# Editing a nanobody against cytochrome c oxidase assembly factor 7

The target is human cytochrome c oxidase assembly factor 7: AGMVDFQDEEQVKSFLENMEVECNYHCYHEKDPDGCYRLVDYLEGIRKNFDEAAKVLKFNCEENQHSDSCYKLGAYYVTGKGGLTQDLKAAARCFLMACEKPGKKSIAACHNVGLLAHDGQVNEDGQPDLGKARDYYTRACDGGYTSSCFNLSAMFLQGAPGFPKDMDLACKYSMKACDLGHIWACANASRMYKLGDGVDKDEAKAEVLKNRAQQLHKEQQKGVQPLTFG

The starting nanobody: QLQLVESGGGLVQAGGSLRLSCTASGFANVMGWFRQGPGKEREFVASIGLELPITYYADSVKGRFTISRDNAKNTLYLQMNSLKSEDTAVYYCAAGTSFSRIDEGGYDYWGKGTRVTVSS

Here is the predicted structure of the unmutated complex.
Amino acid sequence: AGMVDFQDEEQVKSFLENMEVECNYHCYHEKDPDGCYRLVDYLEGIRKNFDEAAKVLKFNCEENQHSDSCYKLGAYYVTGKGGLTQDLKAAARCFLMACEKPGKKSIAACHNVGLLAHDGQVNEDGQPDLGKARDYYTRACDGGYTSSCFNLSAMFLQGAPGFPKDMDLACKYSMKACDLGHIWACANASRMYKLGDGVDKDEAKAEVLKNRAQQLHKEQQKGVQPLTFG
Amino acid sequence: QLQLVESGGGLVQAGGSLRLSCTASGFANVMGWFRQGPGKEREFVASIGLELPITYYADSVKGRFTISRDNAKNTLYLQMNSLKSEDTAVYYCAAGTSFSRIDEGGYDYWGKGTRVTVSS
Repeated sequence: AGMVDFQDEEQVKSFLENMEVECNYHCYHEKDPDGCYRLVDYLEGIRKNFDEAAKVLKFNCEENQHSDSCYKLGAYYVTGKGGLTQDLKAAARCFLMACEKPGKKSIAACHNVGLLAHDGQVNEDGQPDLGKARDYYTRACDGGYTSSCFNLSAMFLQGAPGFPKDMDLACKYSMKACDLGHIWACANASRMYKLGDGVDKDEAKAEVLKNRAQQLHKEQQKGVQPLTFG
Repeated sequence: QLQLVESGGGLVQAGGSLRLSCTASGFANVMGWFRQGPGKEREFVASIGLELPITYYADSVKGRFTISRDNAKNTLYLQMNSLKSEDTAVYYCAAGTSFSRIDEGGYDYWGKGTRVTVSS
């Protein structure tokens, strides 16, 4: 590997062309799913060519069932990126594949399957599928995905036709989300204990949870990035 | 208590463009835009999910309006292109903790509104 003078336009051009050829070879000739994903990184980051990135993602997800490629393709379908038309049913299929296969984004993909089922737009009747949402949020929450734990707690706190309120589970999942750093989950749990709403009233525990919510809020305001999902 | 502050309304000629903004002071699961034209009931315009940016648009604005969000700034945008006289309305920013996105009942917090007038 030679040194590249990034001030020399011809050397930079040649370097990038060689990188593209190598990524294409690893992806399509060697059929290496990780090679395909590196090609996507190159197309997104270097070329800003999201249309071609979408094509590689589609290939790698559909042909190689590559979890992180399916996850990113799903995100492209949600927003209509890379020349794709927004297609939430396609996004749901992509996230489901990503959820079922090992990958860095598998747990986040499970969360997104839950979100889509909860939202209801992709469902045949256009209504929320709260059973499916519960199932996928539970998988993601068990994997430590904070937002899934919070969404489970909110589902049990609110209840719905066919999905009864369950204040014990609402409190359990609020406490788990709070332990994982979710500000609103801490606030909800504090309120439950202060009012004795579904749990035995415990003002000391409510105060501890309130203080934790305040501390987490302070940490967020000092530039500590909140967890991002998606 | 979540507060919503809209901006960006004004007078614009038909065919023109305008960008509305809404800054939220807290966390919400969904944010959206509604509008109320003269003598009409308030109607849904567009919404976006905050964790997964699933977008939904009323048929009357699909292809012309784009909703987006800056996660770091907790700011919602509505880019309105190819404006028509029937787009004249007070535009309201709304936010909710539920996952219902087209029904007003799913939005717990509302801004004061910003007036958009499209001259023909």

All structures and binding outcomes here are computed predictions, not measurements.

1. This variant changes P to F at position 53, I to F at position 54 and F to N at position 99. The old residues touch target V78, L88/L116 and L115/H118, respectively. Good or bad for predicted binding? Result: Bad. No reliable pose emerges. Crowding at 53 and 54, or lost nonpolar contact at 99, could be responsible.

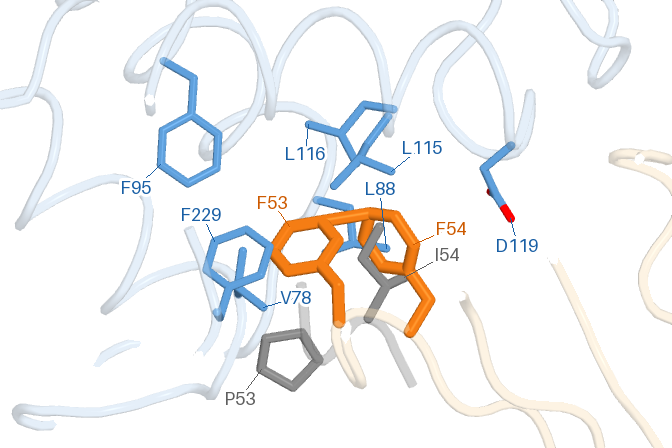
P to F at position 53 and I to F at position 54 near target V78, L88 and L116, with old side chains gray, new ones orange and target residues blue. In every panel, a dashed line is a polar contact in that particular model; only those that persist from model to model count as bonds in the text.

2. The edits are S to P at position 98, I to Y at position 102 and D to R at position 103, all sites without stable contacts. Is predicted binding up, down or flat? Result: Flat, so the baseline stays. Binder P98 meets target H118, and binder Y102 grazes target G126 and Q127. The pose shifts, taking binder L52 off target F95 and N112, so gains and losses may cancel.

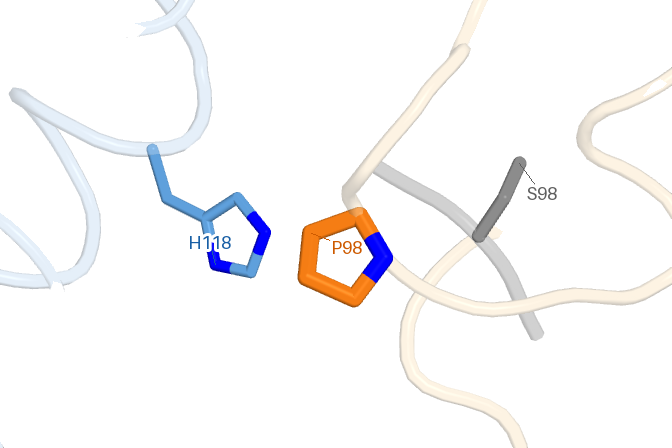
S to P at position 98, beside target H118.

3. Next come L to Y at position 52 and T to H at position 97. The leucine nestles among target F95, N112, L115 and L116; the threonine has no regular partner. Is the predicted effect on affinity positive, negative or null? Result: Negative. The binder cannot be placed with confidence. Tyrosine may be too large for the leucine's mostly nonpolar site.

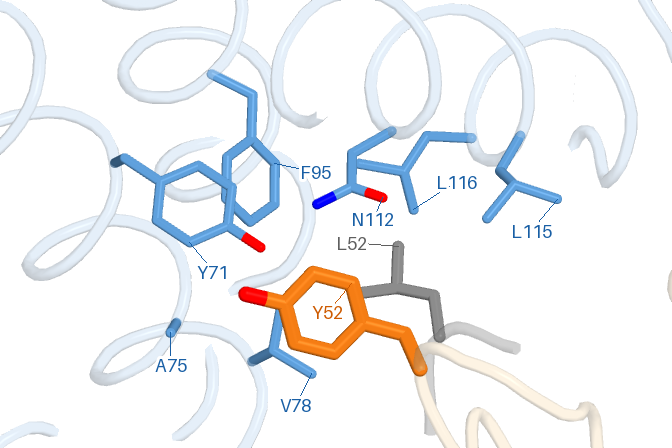
L to Y at position 52, among target F95, N112, L115 and L116.

4. This variant changes P to G at position 53, I to V at position 54 and F to P at position 99. The originals rest on target V78, L88/L116 and L115/H118. Does this improve predicted binding, or is it a liability? Result: It's a liability. No convincing complex forms, perhaps because glycine loosens the loop while valine offers less surface.

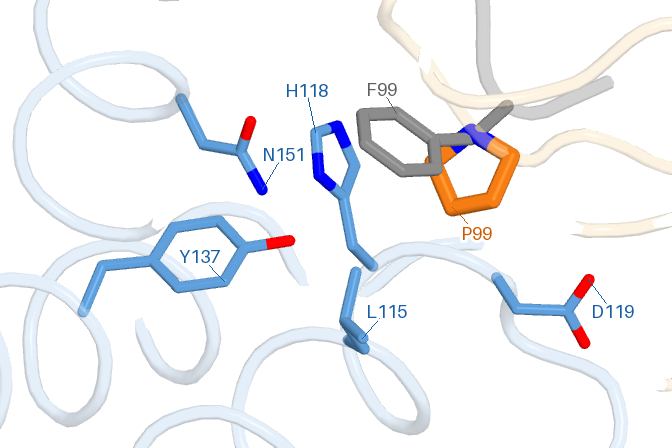
F to P at position 99, near target L115 and H118.

5. The edits are F to P at position 99, R to S at position 101 and D to N at position 108. The phenylalanine touches target L115 and H118, the arginine forms a salt bridge with target D119, and the aspartate is unengaged. Would this compromise the predicted hold? Result: Unlikely; it probably tightens, making this the baseline. Proline keeps the phenylalanine's partners, and the salt bridge disappears. The contacts don't explain the gain.

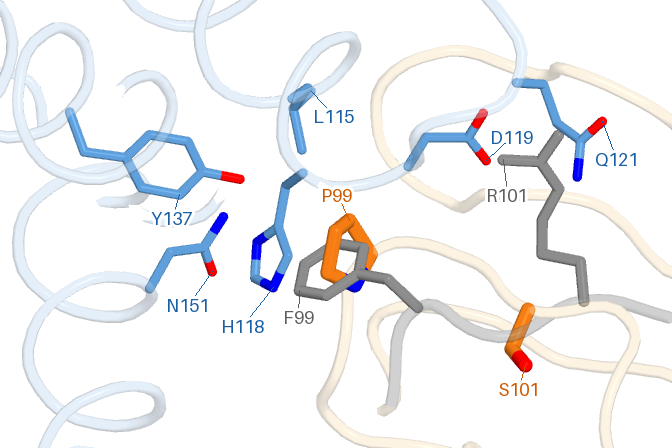
F to P at position 99 and R to S at position 101, near target L115, H118 and D119.

6. Here the edits are I to T at position 54, which touches target L88, and T to I at position 97, which has no stable contact. How does predicted affinity change? Result: It probably falls sharply. The pose becomes uncertain. Losing nonpolar surface beside target L88 may be costly in this setting, though neither edit is tested alone.

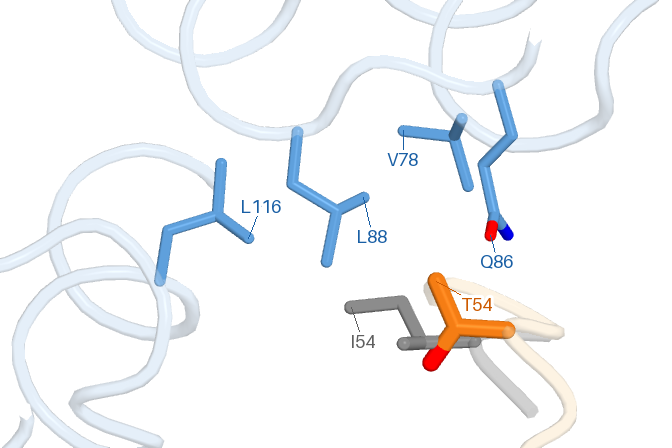
I to T at position 54, near target V78, L88 and L116.

7. This variant pairs T to I at position 97 with S to L at position 98. The threonine lacks a partner, and the serine only brushes target Q158. Good or bad for predicted binding? Result: Good, and both edits join the baseline. Binder I97 lies against target F150, while binder L98 settles among target H118, N151, A154 and M155. The larger nonpolar side chains probably cover surface that the small polar ones leave open.

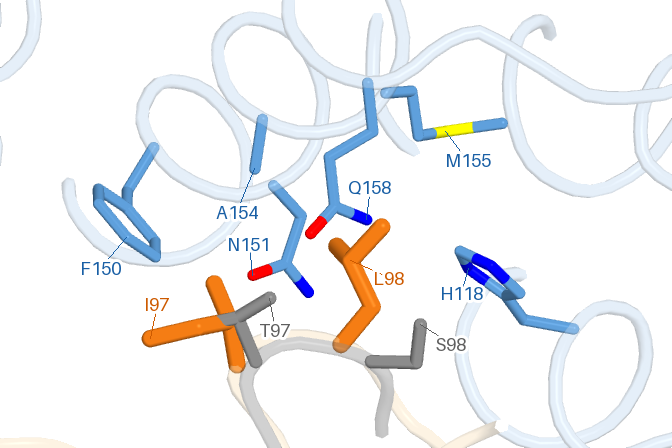
T to I at position 97 and S to L at position 98, near target H118, F150, A154 and M155.

8. The edits are L to S at position 98, P to F at position 99 and I to L at position 102. The old leucine occupies the patch around target A154, the proline touches target H118, and the isoleucine is unengaged. Is predicted binding up, down or flat? Result: Down. Binder F99 and L102 find contacts, but serine only skims target H118 and Q158, and binder I97 leaves target F150. Vacating the patch probably outweighs the gains.

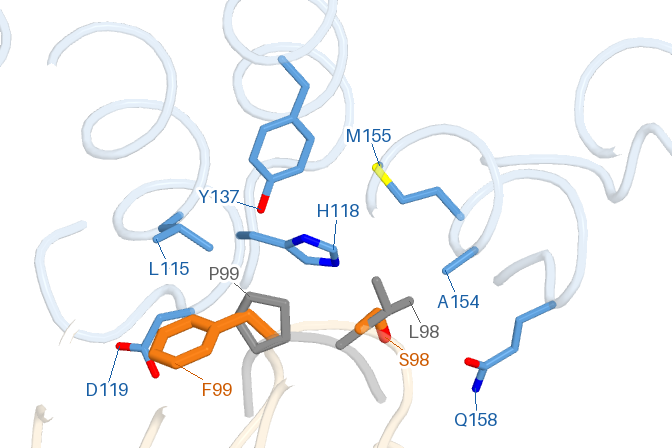
L to S at position 98 and P to F at position 99, near target L115, H118 and M155.

9. Next are L to Y at position 52 and P to T at position 53. The leucine contacts target V78, F95, N112, L115 and L116, while the proline grazes target V78 and T79. Is the predicted effect on affinity positive, negative or null? Result: Strongly negative. There is no trustworthy pose, again suggesting that tyrosine fits this site poorly.

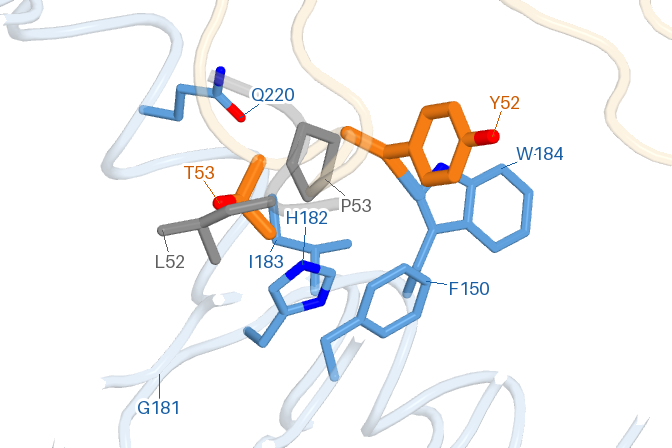
L to Y at position 52 and P to T at position 53, with the old binder overlaid on the new pose near target F150, H182 and W184.

10. This variant changes I to Y at position 102 and G to E at position 105, neither in lasting contact with the target. Does this improve predicted binding, or is it a liability? Result: It's a liability. Tyrosine just reaches target Q127, and glutamate finds no partner. The cost may be indirect: binder F27 loses target F150 and W184, and binder Y56 loses target L88.

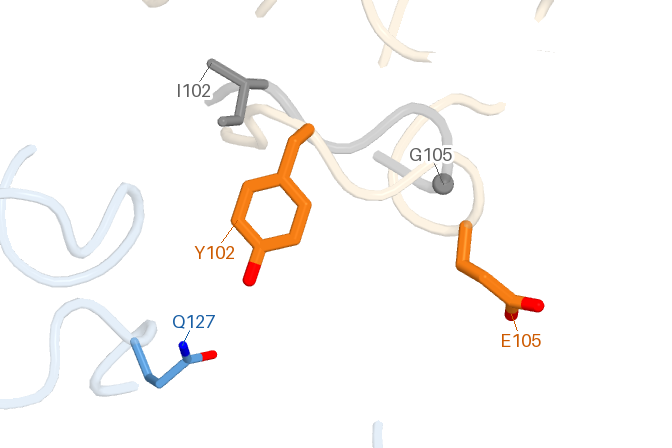
I to Y at position 102 and G to E at position 105, with target Q127.

11. The edits are F to M at position 27, L to Y at position 50 and I to V at position 97. The phenylalanine lies against target F150, H182 and W184, the leucine brushes target F229, and the isoleucine touches target F150. Would this compromise the predicted hold? Result: Likely yes, but slightly. Valine contacts target F150 and W184, tyrosine is unengaged, and methionine only skims target H182 and W184. A ring may suit that aromatic surface better.

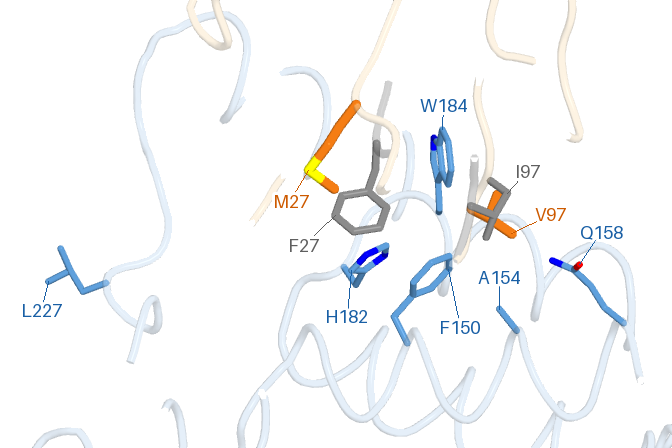
F to M at position 27 and I to V at position 97, near target F150, H182 and W184.

12. Now come S to Y at position 100, which grazes target D119, and S to Q at position 101, which hydrogen-bonds to target Q121. How does predicted affinity change? Result: It probably drops. Tyrosine meets target L115 and D119, but glutamine loses the hydrogen bond. The added bulk may drive the accompanying pose shift, which pulls binder F27 off target F150 and W184.

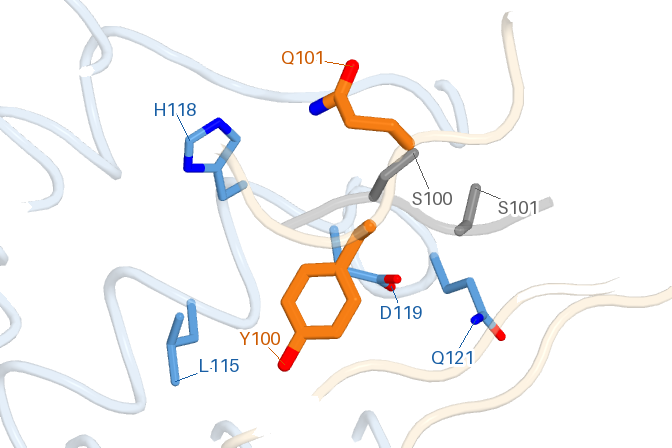
S to Y at position 100 and S to Q at position 101, near target L115, D119 and Q121.

13. This variant changes I to T at position 54, I to R at position 102 and D to R at position 103. Only the first site has stable contacts, with target V78 and L88. Good or bad for predicted binding? Result: Good, and this becomes the baseline. Threonine keeps target L88, and binder R102 brushes target Q121. Binder R103 hydrogen-bonds to the backbone of target D119 and rests on target P128. Swapping negative for positive charge near that aspartate may help, although the same arginine finds no partner in variant 2.

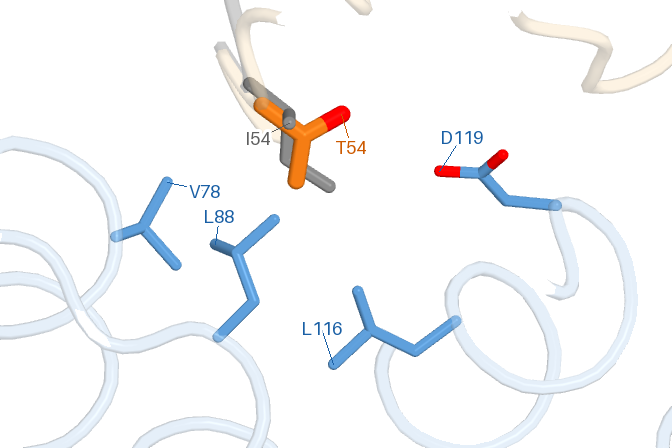
I to T at position 54, near target V78 and L88.

14. The edits are L to V at position 50, Y to L at position 56 and L to K at position 98. Binder L50 is unengaged, the tyrosine contacts target L88, D119 and Q121, and binder L98 covers the patch around target A154. Is predicted binding up, down or flat? Result: Far down. The pose shifts, binder L56 keeps only target Q121, and lysine merely grazes target Q158. Charge probably suits the patch poorly, and the tyrosine's hydrogen bond to target D119 is also gone.

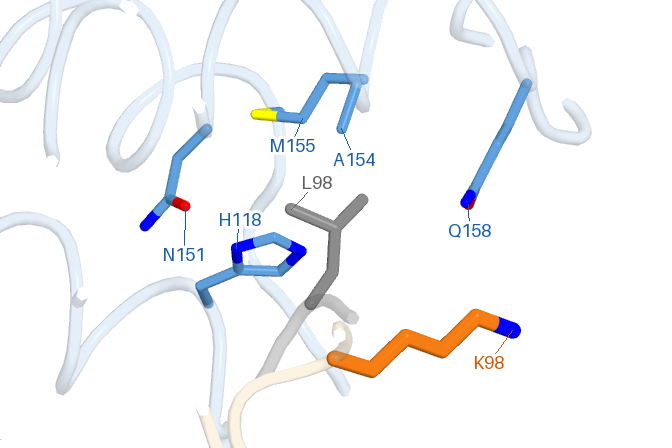
L to K at position 98, near target H118, A154, M155 and Q158.

15. Next are N to Q at position 29, P to G at position 53 and I to V at position 97. The originals contact target N151, V78 and F150/W184, respectively. Is the predicted effect on affinity positive, negative or null? Result: Null, so the baseline stays. Glutamine preserves a hydrogen bond to target N151, valine keeps target F150, and glycine loses contact. Binder F27 gains target F150 and H182, possibly offsetting the losses.

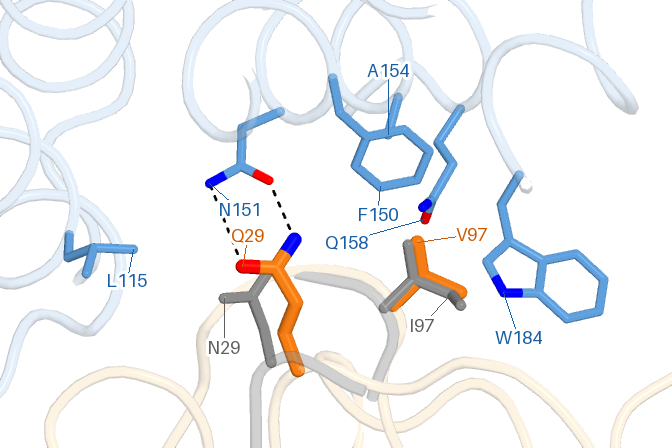
N to Q at position 29 and I to V at position 97, near target F150, N151 and W184.

16. This variant changes E to H at position 51, Y to H at position 56 and R to H at position 102. The glutamate hydrogen-bonds to target H111 and S147, the tyrosine contacts target L88, D119 and Q121, and the arginine brushes target Q121. Does this improve predicted binding, or is it a liability? Result: Neither, and the baseline stays. Binder H51 hydrogen-bonds to target Y145 and the G230 backbone, and binder H56 to target D119 and Q121, while binder H102 is unengaged. One set of polar contacts seems to substitute for another.

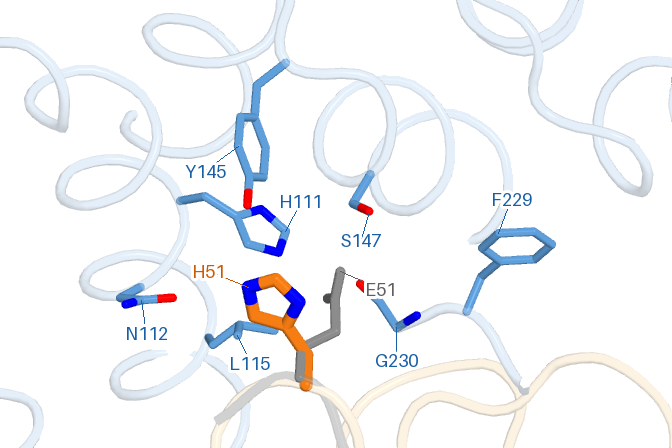
E to H at position 51, near target H111, Y145, S147 and G230.

17. The edits are F to M at position 27, G to F at position 49 and L to Y at position 52. The old phenylalanine touches target L227, the glycine has no partner, and the leucine sits among target V78, F95, N112 and L116. Would this compromise the predicted hold? Result: Yes, probably severely. No dependable pose emerges. Tyrosine at 52 is again a suspect, though bulk at 49 could also distort the binder.

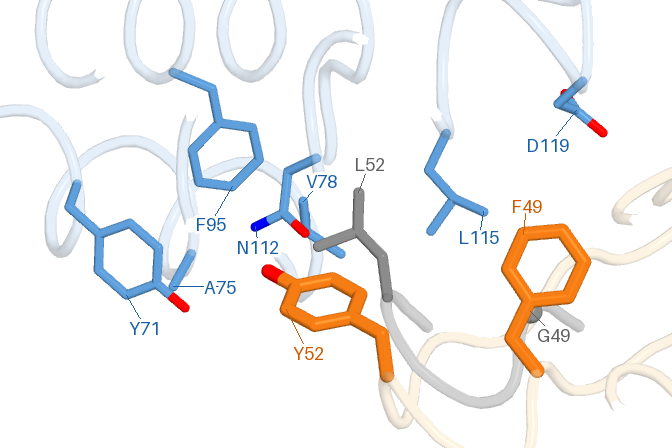
G to F at position 49 and L to Y at position 52, with target V78, F95 and N112.

18. This variant changes L to G at position 50, E to S at position 51 and T to Q at position 54. The leucine is unengaged, the glutamate hydrogen-bonds to target H111 and S147, and the threonine touches target L88. How does predicted affinity change? Result: It probably falls sharply. Glutamine keeps target L88, but serine seems too short to replace the glutamate's hydrogen bonds. Binder R103 also loses target D119 and P128.

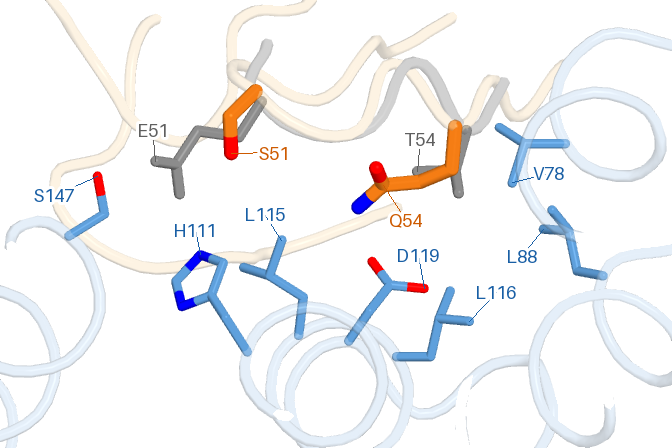
E to S at position 51 and T to Q at position 54, near target L88, H111 and S147.

The best design is variant 13, which also carries the edits of variants 5 and 7. It is predicted to bind far better than the start, with moderate confidence in its modelled interface.

Its sequence: QLQLVESGGGLVQAGGSLRLSCTASGFANVMGWFRQGPGKEREFVASIGLELPTTYYADSVKGRFTISRDNAKNTLYLQMNSLKSEDTAVYYCAAGILPSSRREGGYNYWGKGTRVTVSS

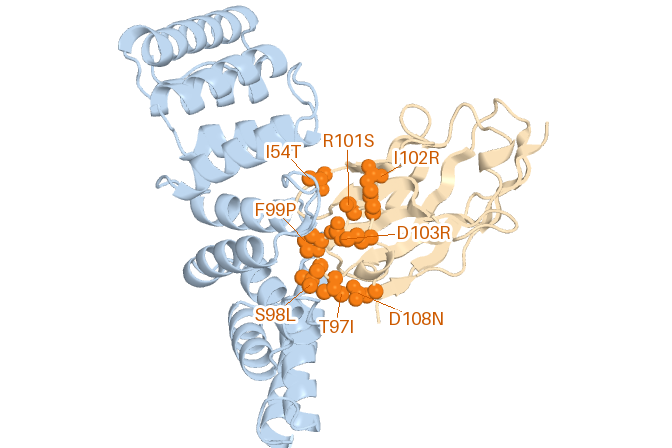
The whole final complex, with the target pale blue, the binder pale orange and side chains that differ from the start as orange spheres.

What does this target want? The predictions favor aliphatic anchors: leucine at binder position 52 against target V78, F95 and L116, and leucine at 98 against target H118, A154 and M155. Isoleucine at 97 covers target F150 and W184, where valine is a near substitute, and proline at 99 suffices beside target L115.

Around these anchors, the predictions favor hydrogen-bonding side chains: binder E51 toward target H111 and S147, and binder Y56, S101 and R103 around target D119 and Q121. Histidine appears tolerable at 51 and 56. Position 54 accepts isoleucine or, depending on the accompanying edits, threonine.

The predictions disfavor tyrosine at 52, lysine or serine at 98, serine at 51, and added bulk at 100 and 101. Every variant combines edits, so each of these preferences remains an inference.